Nanobody design against a STAS/SEC14 domain-containing protein

This site on a STAS/SEC14 domain-containing protein poses a problem of mixed chemistry. A helix carrying both hydrophobic and small polar side chains lies beside a strand with charged residues and available backbone groups, and one binder surface has to suit both. All structures and effects on binding here are a prediction model's presumably sensible estimates, and none is measured.

Target sequence: MIRKLSTSTENIIEYEVDDTLTEEENKEVLDELKTVINQYGKIKILVRLNEMAGVELSAIDDRLAFTKEHLSDIEKYAIVSDGNLTEYISKLADKMTEMDMRHFAKDEEKIARSWIRD

Starting nanobody: QWQLVESGGGLVQAGGSLRLSCTASGFIFRDLIIGWYRQTAGNEREWVALIDGNGKAVYADSVKGRFTISRDNAKNTVYLQMNSLKPEDTAVYYCTAVNIKRSGERLKQYWGQGTPVTVSS

Computed backbone of the complex, before any changes:
């Protein structure tokens, strides 16, 4: 389950994920990100992960394809989580190094949001 | 200066076993998520297994039940025990690490040079 946060503005898109992100939900998110990229050129992303339930396997290919196509369009990517990132990292392959992606603890969300806007 | 050094690759018959090792230097080892990817000619790298500083391991579905990842913090070394090997497991195996050092630092993924594994029928 995913929802867009009210702190989103212009080219800054912030999400909250509870439980498993389904393929259908992931496709909707990726389509929205493409629309914002088309409008603003470059975007910044924050994801609040409230649980480590993971992402459906079918959604992983779509995320990898999106990242490969739009790697240069993502300026900053914040992951806000207290959970184990190992499964999430397993799905990013070597694309993590090619963008400014950072992890923040849940009690550091304000710091993450400030960094995104910096 | 950091290094990831793989060893243990080679030629083995189908049904056989190999144990890969990767020694990490230039890191605080307990801060690493570390493990293995593999690559066949003409394809992108494929995740195999990762293990975190607490010993929690995750595996690709294609290797579950056959491969076991483990770490030895005293030797700064991660191991991949590969059992019941199939010709489809033939690949170059790369050690990889992500340094989860402190919140707010840029995440980077580091790669070894790779060790070839050939599984003959």
């Amino acid at each position: 389950m995913i929802r867009k946060l009210s702190t989103s503005t212009e080219n800054i898109i912030e999400y909250e994920v509870d439980d498993t992100l389904t393929e259908e939900e992931n496709k909707e998110v990726l389509d929205e990100l493409k629309t914002v990229i088309n409008q603003y050129g470059k975007i910044k992303i924050l994801v609040r992960l409230n649980e480590m339930a993971g992402v459906e396997l079918s959604a992983i290919d779509d995320r990898l394809a999106f990242t490969k196509e739009h790697l240069s369009d993502i300026e900053k990517y914040a992951i806000v989580s207290d959970g184990n990132l190992t499964e999430y990292i397993s799905k990013l392959a070597d694309k993590m190094t090619e963008m400014d992606m950072r992890h923040f603890a849940k009690d550091e969300e304000k710091i993450a949001r400030s960094w995104i806007r910096d | 200066q950091w290094q990831l050094v793989e060893s243990g690759g080679g030629l083995v018959q189908a049904g056989g076993s190999l144990r890969l090792s990767c020694t990490a230097s230039g890191f605080i080892f307990r801060d690493l998520i570390i493990g293995w990817y593999r690559q066949t000619a003409g394809n992108e790298r494929e995740w195999v297994a990762l293990i975190d500083g607490n010993g929690k391991a995750v595996y690709a579905d294609s290797v579950k039940g056959r491969f076991t990842i483990s770490r030895d913090n005293a030797k700064n070394t991660v191991y991949l025990q590969m059992n019941s090997l199939k010709p489809e497991d033939t690949a170059v195996y790369y050690c990889t690490a992500v340094n989860i050092k402190r919140s707010g630092e840029r995440l980077k993924q580091y790669w070894g040079q790779g060790t070839p594994v050939t599984v003959s029928s």

Numbering is sequential along each chain and follows no antibody scheme. At the start, the binder's CDR1, CDR2 and framework meet the helix around target Thr86 and Ser90, while CDR3 pairs with the backbone of target Met101 and His103. Each mutant is made from, and compared with, the best design so far, and its replacements carry forward only where stated.

The first mutant is I33E+D52Y+V58S. Binder Ile33 in CDR1 and Val58 in CDR2 rest on target Thr86, while Asp52 in CDR2 grazes target Asn84 and Thr86. Predicted affinity decreases. Glu33 hydrogen-bonds to the target backbone from Asn84 to Thr86 and Tyr52 meets Asn84, but binder Trp47 and Val98 lose their packing along the helix. The new polar bonds may not repay that loss.

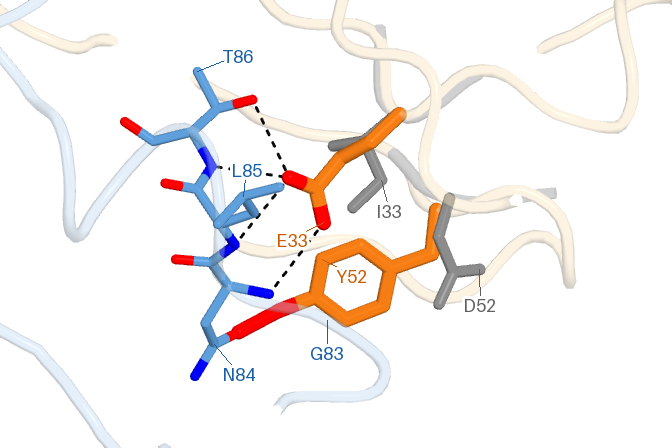
I33E and D52Y near target Gly83, Asn84, Leu85 and Thr86, with the old binder overlaid on the new pose, old side chains gray, new ones orange and target residues blue. Throughout, dashed lines are the polar contacts of just the one model drawn; the text counts only contacts that most of the models share.

L107E alters a CDR3 leucine that lies against target Met96, Met101 and Arg102 and shares a backbone hydrogen bond with Met101. Computed binding goes down sharply. The mutant cannot be placed on the target with confidence, so its contacts are unknown. A likely cause is the cost of burying a carboxylate between methionines.

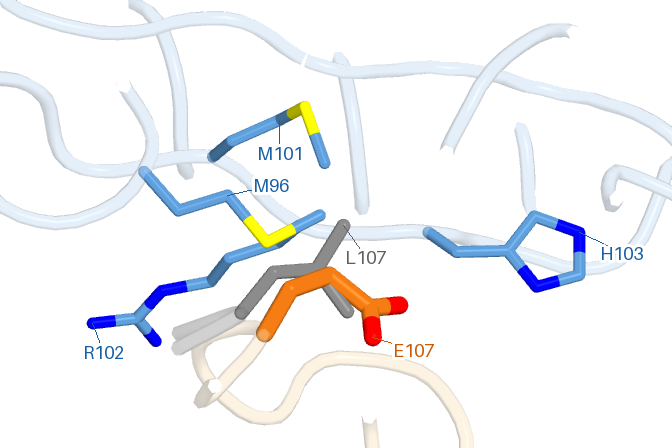
L107E with target Met96, Met101, Arg102 and His103.

I33L moves the branch point of the CDR1 side chain resting on target Thr86. Predicted affinity is about the same. Leu33 also reaches target Ile89, while binder Leu50 leaves target Thr86 and binder Leu107 leaves target Arg102, so gains and losses may cancel.

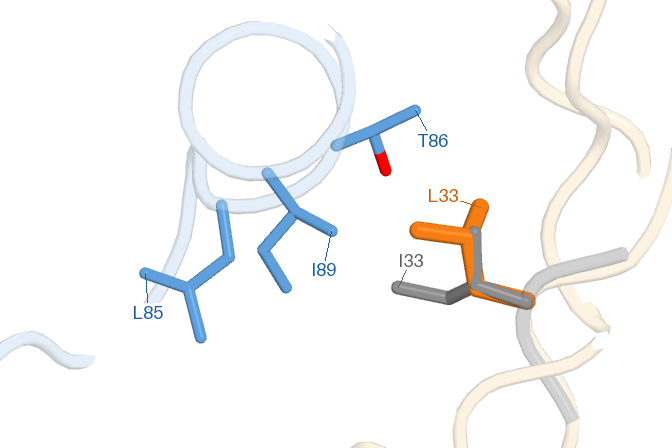
I33L beside target Leu85, Thr86 and Ile89.

S103Y+K108A changes CDR3, where Ser103 hydrogen-bonds to target Glu108 and Lys108 only brushes target Met96 and Thr97. The pair is predicted to be harmless, with no clear benefit. Tyr103 lies across target His103, Phe104 and Ala105, and this packing perhaps makes up for the lost bond to Glu108.

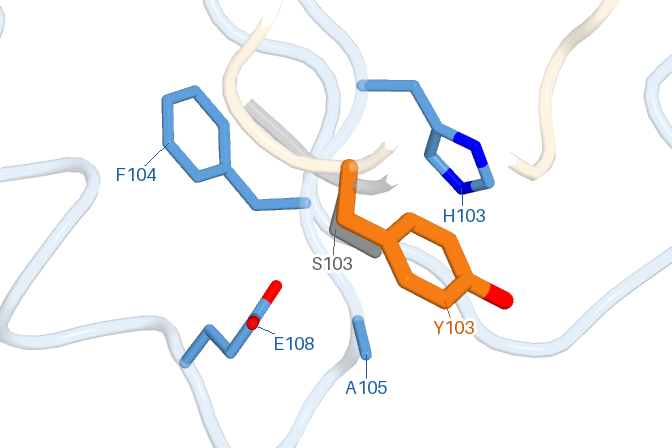
S103Y among target His103, Phe104, Ala105 and Glu108.

D52E+S103R lengthens the CDR2 aspartate that skims target Asn84 and Thr86, and replaces the serine bonded to target Glu108. Computed binding holds roughly steady. Glu52 hydrogen-bonds to target Thr86, and Arg103 forms a salt bridge with target Glu108. Ordering and desolvating these flexible side chains may cost as much as their contacts return.

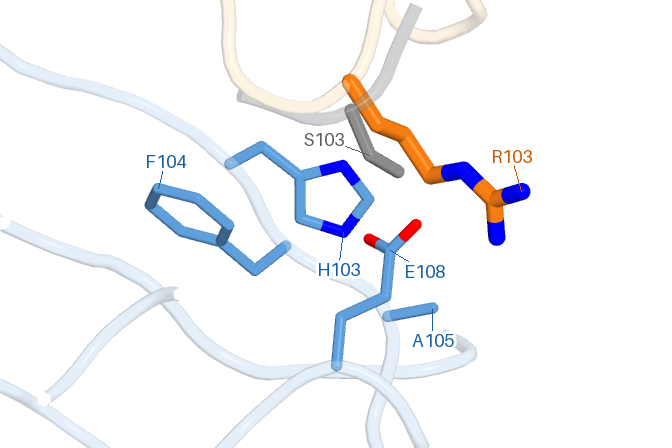
S103R with target His103, Phe104, Ala105 and Glu108.

K56Y replaces a CDR2 lysine that has only a glancing contact with target Asn84. Predicted affinity increases, and this mutant becomes the best design so far. Tyr56 sits against target Asn84 and Thr86, and binder Leu50 shifts from Thr86 to target Ile89. The ring probably covers the start of the helix better than a mobile lysine does.

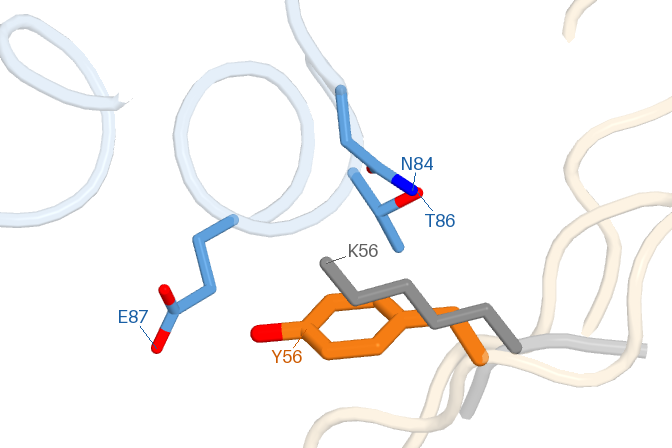
K56Y near target Asn84, Thr86 and Glu87.

R102P+S103T+Q109L falls within CDR3. Binder Arg102 has no lasting target contact, Ser103 hydrogen-bonds to target His103 and Glu108, and Gln109 touches target Ala93 and bonds to Asp94 and Thr97. The mutant is predicted to bind better, and all three replacements carry forward. Thr103 keeps the Glu108 bond and leans on target His103, Leu109 retains only the Ala93 contact, and Pro102 stays clear of the target. Proline may stiffen the loop while the others supply nonpolar surface, but this mutant cannot separate their effects.

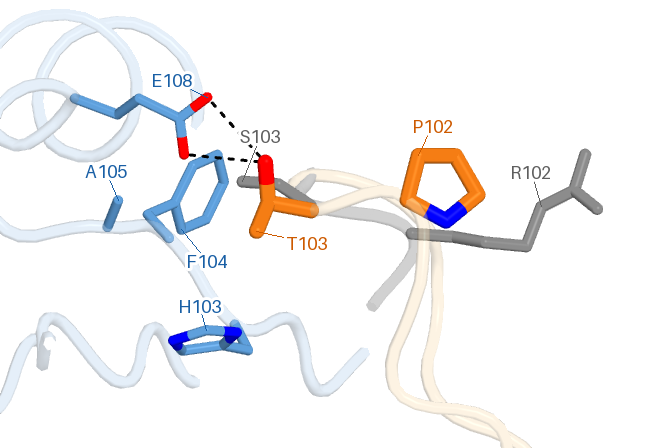
S103T and R102P with target His103, Phe104, Ala105 and Glu108.

R106Y exchanges a CDR3 arginine that hydrogen-bonds to the backbone of target Met99 and lies along Asp100. The result is inferior by the score. Tyr106 still meets Asp100 but loses the hydrogen bond, suggesting that this target loop suits the reach and donor groups of arginine.

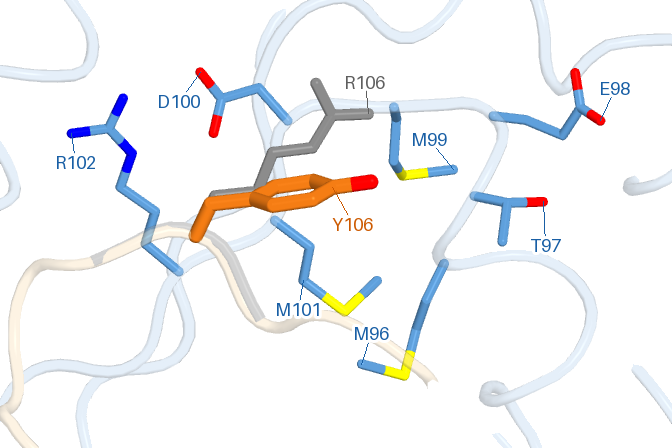
R106Y alongside the target stretch from Met96 to Arg102.

L109I swaps the CDR3 leucine on target Ala93 for its isomer. Predicted affinity is essentially unchanged, so leucine stays. Ile109 touches the same alanine, whose methyl group seems to accept either shape.

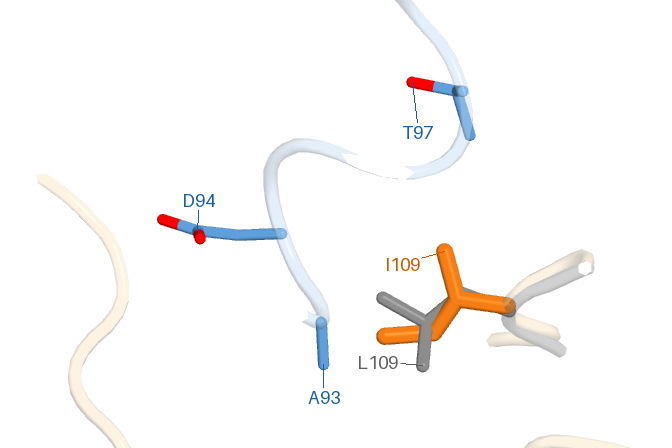
L109I near target Ala93, Asp94 and Thr97.

I33F+V98I enlarges binder Ile33, now against target Leu85 and Thr86, and Val98 in CDR3, against target Ile89 and Met96. Computed binding goes up, and both replacements are kept. Phe33 spans target Leu85, Thr86 and Ile89, while Ile98 holds only Met96. Binder Leu50 regains target Thr86, and framework Tyr37 moves from target Ala93 to Asp94. The larger pair plausibly fills the hydrophobic face of the helix more completely.

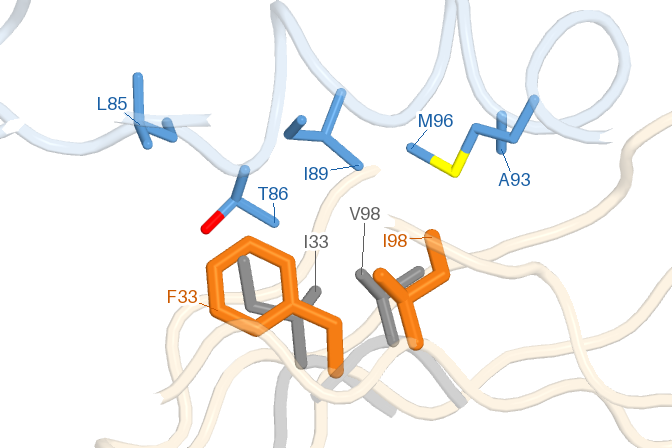
I33F and V98I with target Leu85, Thr86, Ile89, Ala93 and Met96.

F33I+L109I removes the ring lying across target Leu85, Thr86 and Ile89 and alters the leucine on target Ala93. The combination is predicted to be harmful. Ile33 reaches only Thr86, although Ile109 adds contacts with target Met96 and Thr97. Since L109I alone is neutral in the earlier design, the missing ring is the likelier cause.

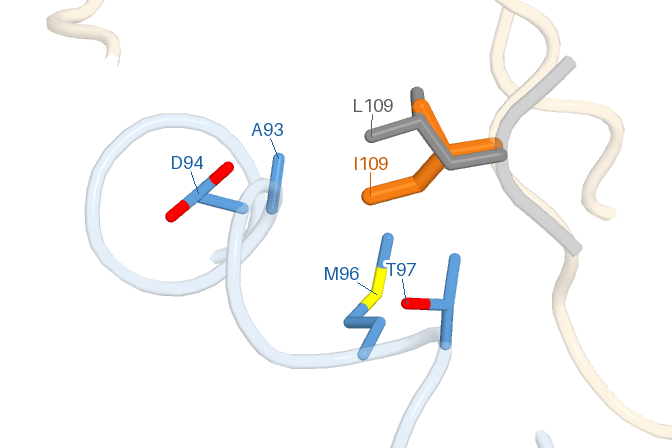
L109I with target Ala93, Asp94, Met96 and Thr97.

F33I+G53S takes the same ring off the helix and adds a side chain at a CDR2 glycine with no persistent target contact. Predicted affinity decreases. Ile33 again touches only target Thr86, binder Asp52 loses its hydrogen bond to that threonine, and Ser53 finds no stable partner. Reduced helix coverage is a plausible reason, though serine could also strain the CDR2 turn.

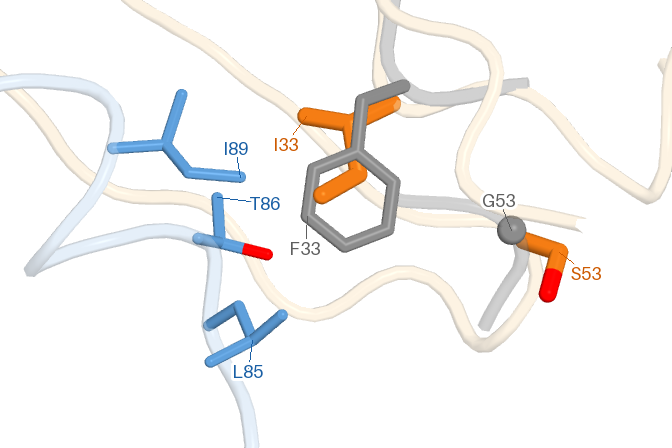
F33I and G53S with target Leu85, Thr86 and Ile89.

L109Q returns the leucine on target Ala93 to the original glutamine. This mutant is predicted to bind worse. Gln109 keeps the contact and even hydrogen-bonds to the alanine's backbone. Because the replacement stands alone, it suggests that nonpolar surface is worth more here than a partly buried amide, and that Q109L contributes to the earlier predicted gain.

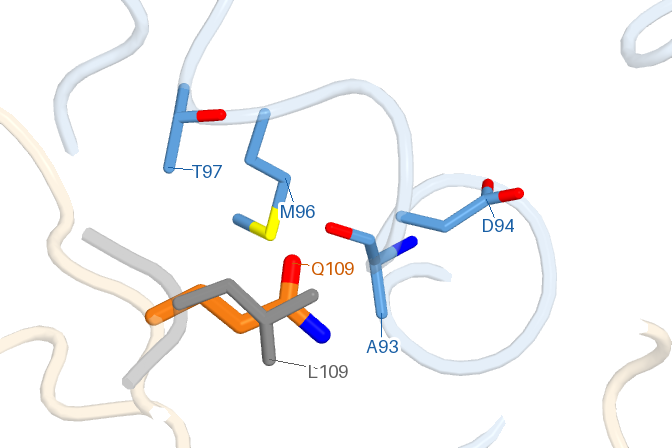
L109Q near target Ala93, Asp94, Met96 and Thr97.

G104Q+L109M changes the CDR3 glycine whose backbone bonds to target Arg102 and His103, along with the leucine on target Ala93. Computed binding goes down. Gln104 preserves those bonds and adds contacts with target Phe104, Glu108 and Ile111, and Met109 stays on Ala93. However, binder Arg106 loses a bond to target Thr97, and binder Leu107 slips off target Arg102. The loop may be displaced, but either replacement could be responsible.

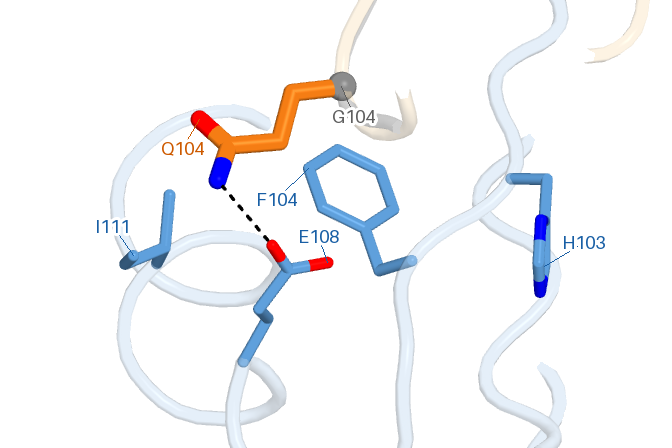
G104Q among target His103, Phe104, Glu108 and Ile111.

T103Y replaces the threonine that leans on target His103 and hydrogen-bonds to Glu108. Predicted affinity decreases greatly. Tyr103 touches target His103, Ala105 and Glu108 without the hydrogen bond. That loss hardly explains the size of the drop, since tyrosine is tolerated in S103Y+K108A. Perhaps the loop, now containing Pro102, adjusts less readily to a ring.

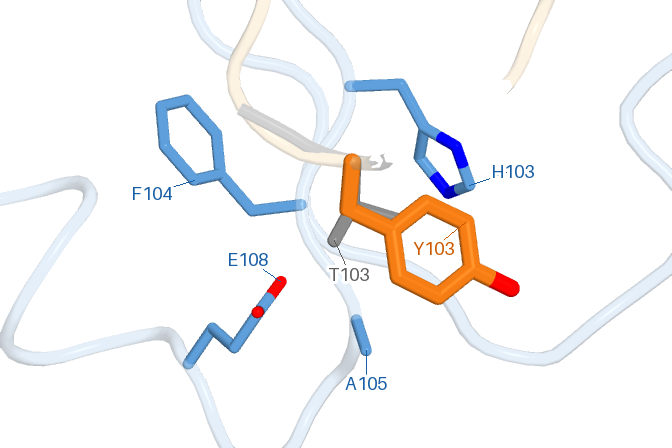
T103Y with target His103, Phe104, Ala105 and Glu108.

F33I+L50N alters the phenylalanine over target Leu85, Thr86 and Ile89 and the CDR2 leucine against target Thr86 and Ser90. The mutant is about level by the score and is not kept. Asn50 hydrogen-bonds to Ser90, and Ile33 holds both Thr86 and Ile89. A polar partner for the serine may compensate for the missing ring.

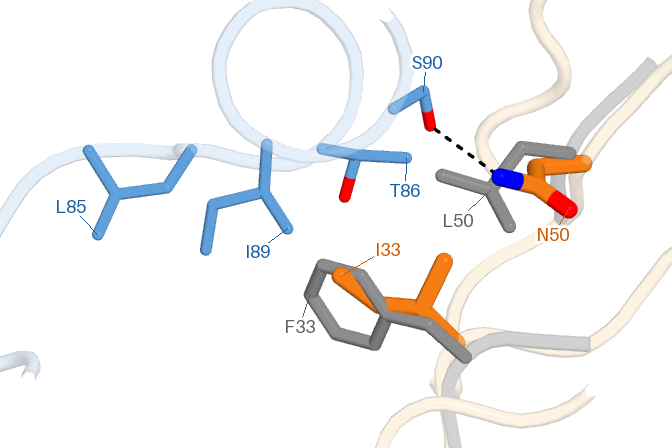
F33I and L50N beside target Leu85, Thr86, Ile89 and Ser90.

D52I+T103S+K108R changes binder Asp52, now hydrogen-bonded to target Asn84 and Thr86, binder Thr103, on target His103 and Glu108, and binder Lys108, which scarcely meets target Met96. It is predicted to bind far worse. Ile52 loses the aspartate's bonds, Ser103 keeps Glu108 but gives up the His103 packing, and Arg108 merely skims target Thr97. Leaving polar groups at the start of the helix without their partner may be costly, although no replacement is isolated.

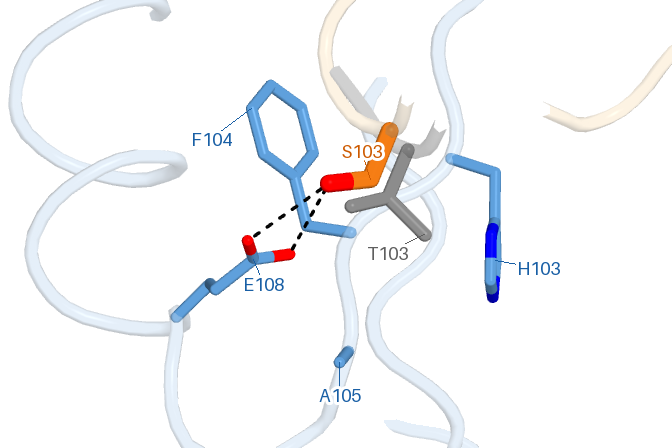
T103S near target His103, Phe104, Ala105 and Glu108.

F33I+T103S restores two starting residues, replacing the ring over target Leu85, Thr86 and Ile89 and the threonine on target His103 and Glu108. Computed binding goes down. Ile33 retains only Thr86, and Ser103 only the Glu108 bond. Thinner packing at the helix, the strand or both is the likely reason.

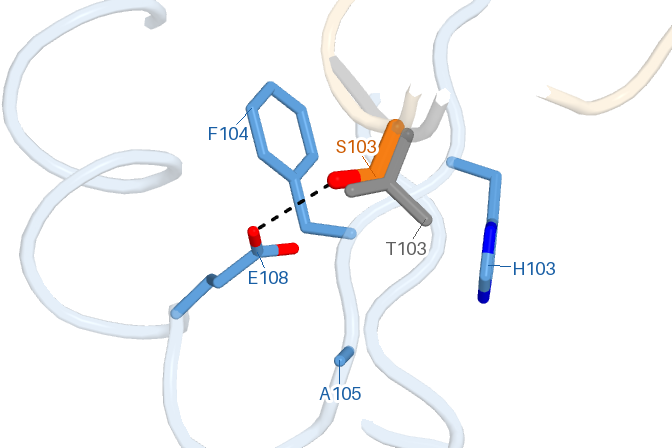
T103S with target His103, Phe104, Ala105 and Glu108.

The best design overall is I33F+K56Y+V98I+R102P+S103T+Q109L. It is predicted to bind far better than the starting nanobody, and its interface is modelled with confidence.

Final sequence: QWQLVESGGGLVQAGGSLRLSCTASGFIFRDLFIGWYRQTAGNEREWVALIDGNGYAVYADSVKGRFTISRDNAKNTVYLQMNSLKPEDTAVYYCTAINIKPTGERLKLYWGQGTPVTVSS

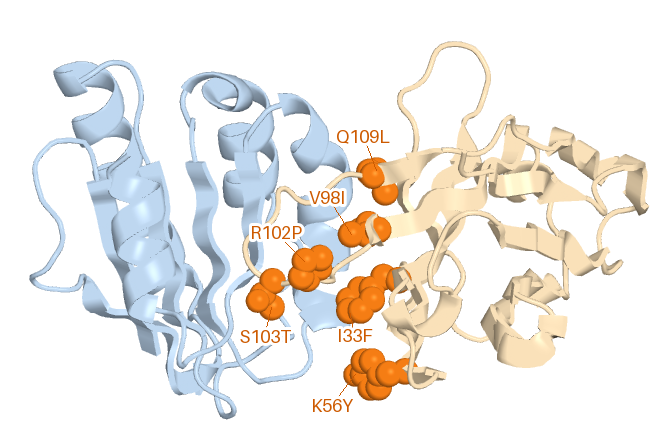
The whole final complex, with the target pale blue, the binder pale orange and side chains that differ from the start as orange spheres.

Along the target helix, the predictions favor broad nonpolar coverage: binder Phe33 over target Leu85, Thr86 and Ile89 together with binder Ile98 against target Met96, and leucine or isoleucine at binder position 109 on target Ala93. Around target Asn84 and Thr86, they favor a ring at binder position 56 and appear to favor keeping the hydrogen bonds of Asp52. Binder Tyr37, Trp47, Leu50 and Val58 complete this face, and Glu44 forms a salt bridge with target Lys68, though none of these is tested alone.

At the target strand, the predictions favor a CDR3 that keeps its backbone pairing through Gly104 and Leu107, with that leucine against the methionines, Arg106 bonding to the target loop's backbone, and a compact Thr103 meeting both target His103 and Glu108. In this design they argue most strongly against glutamate at binder position 107 and tyrosine at 103, and also against tyrosine at 106 and glutamine at 109. New polar contacts are not predicted to help when existing packing is given up along with them.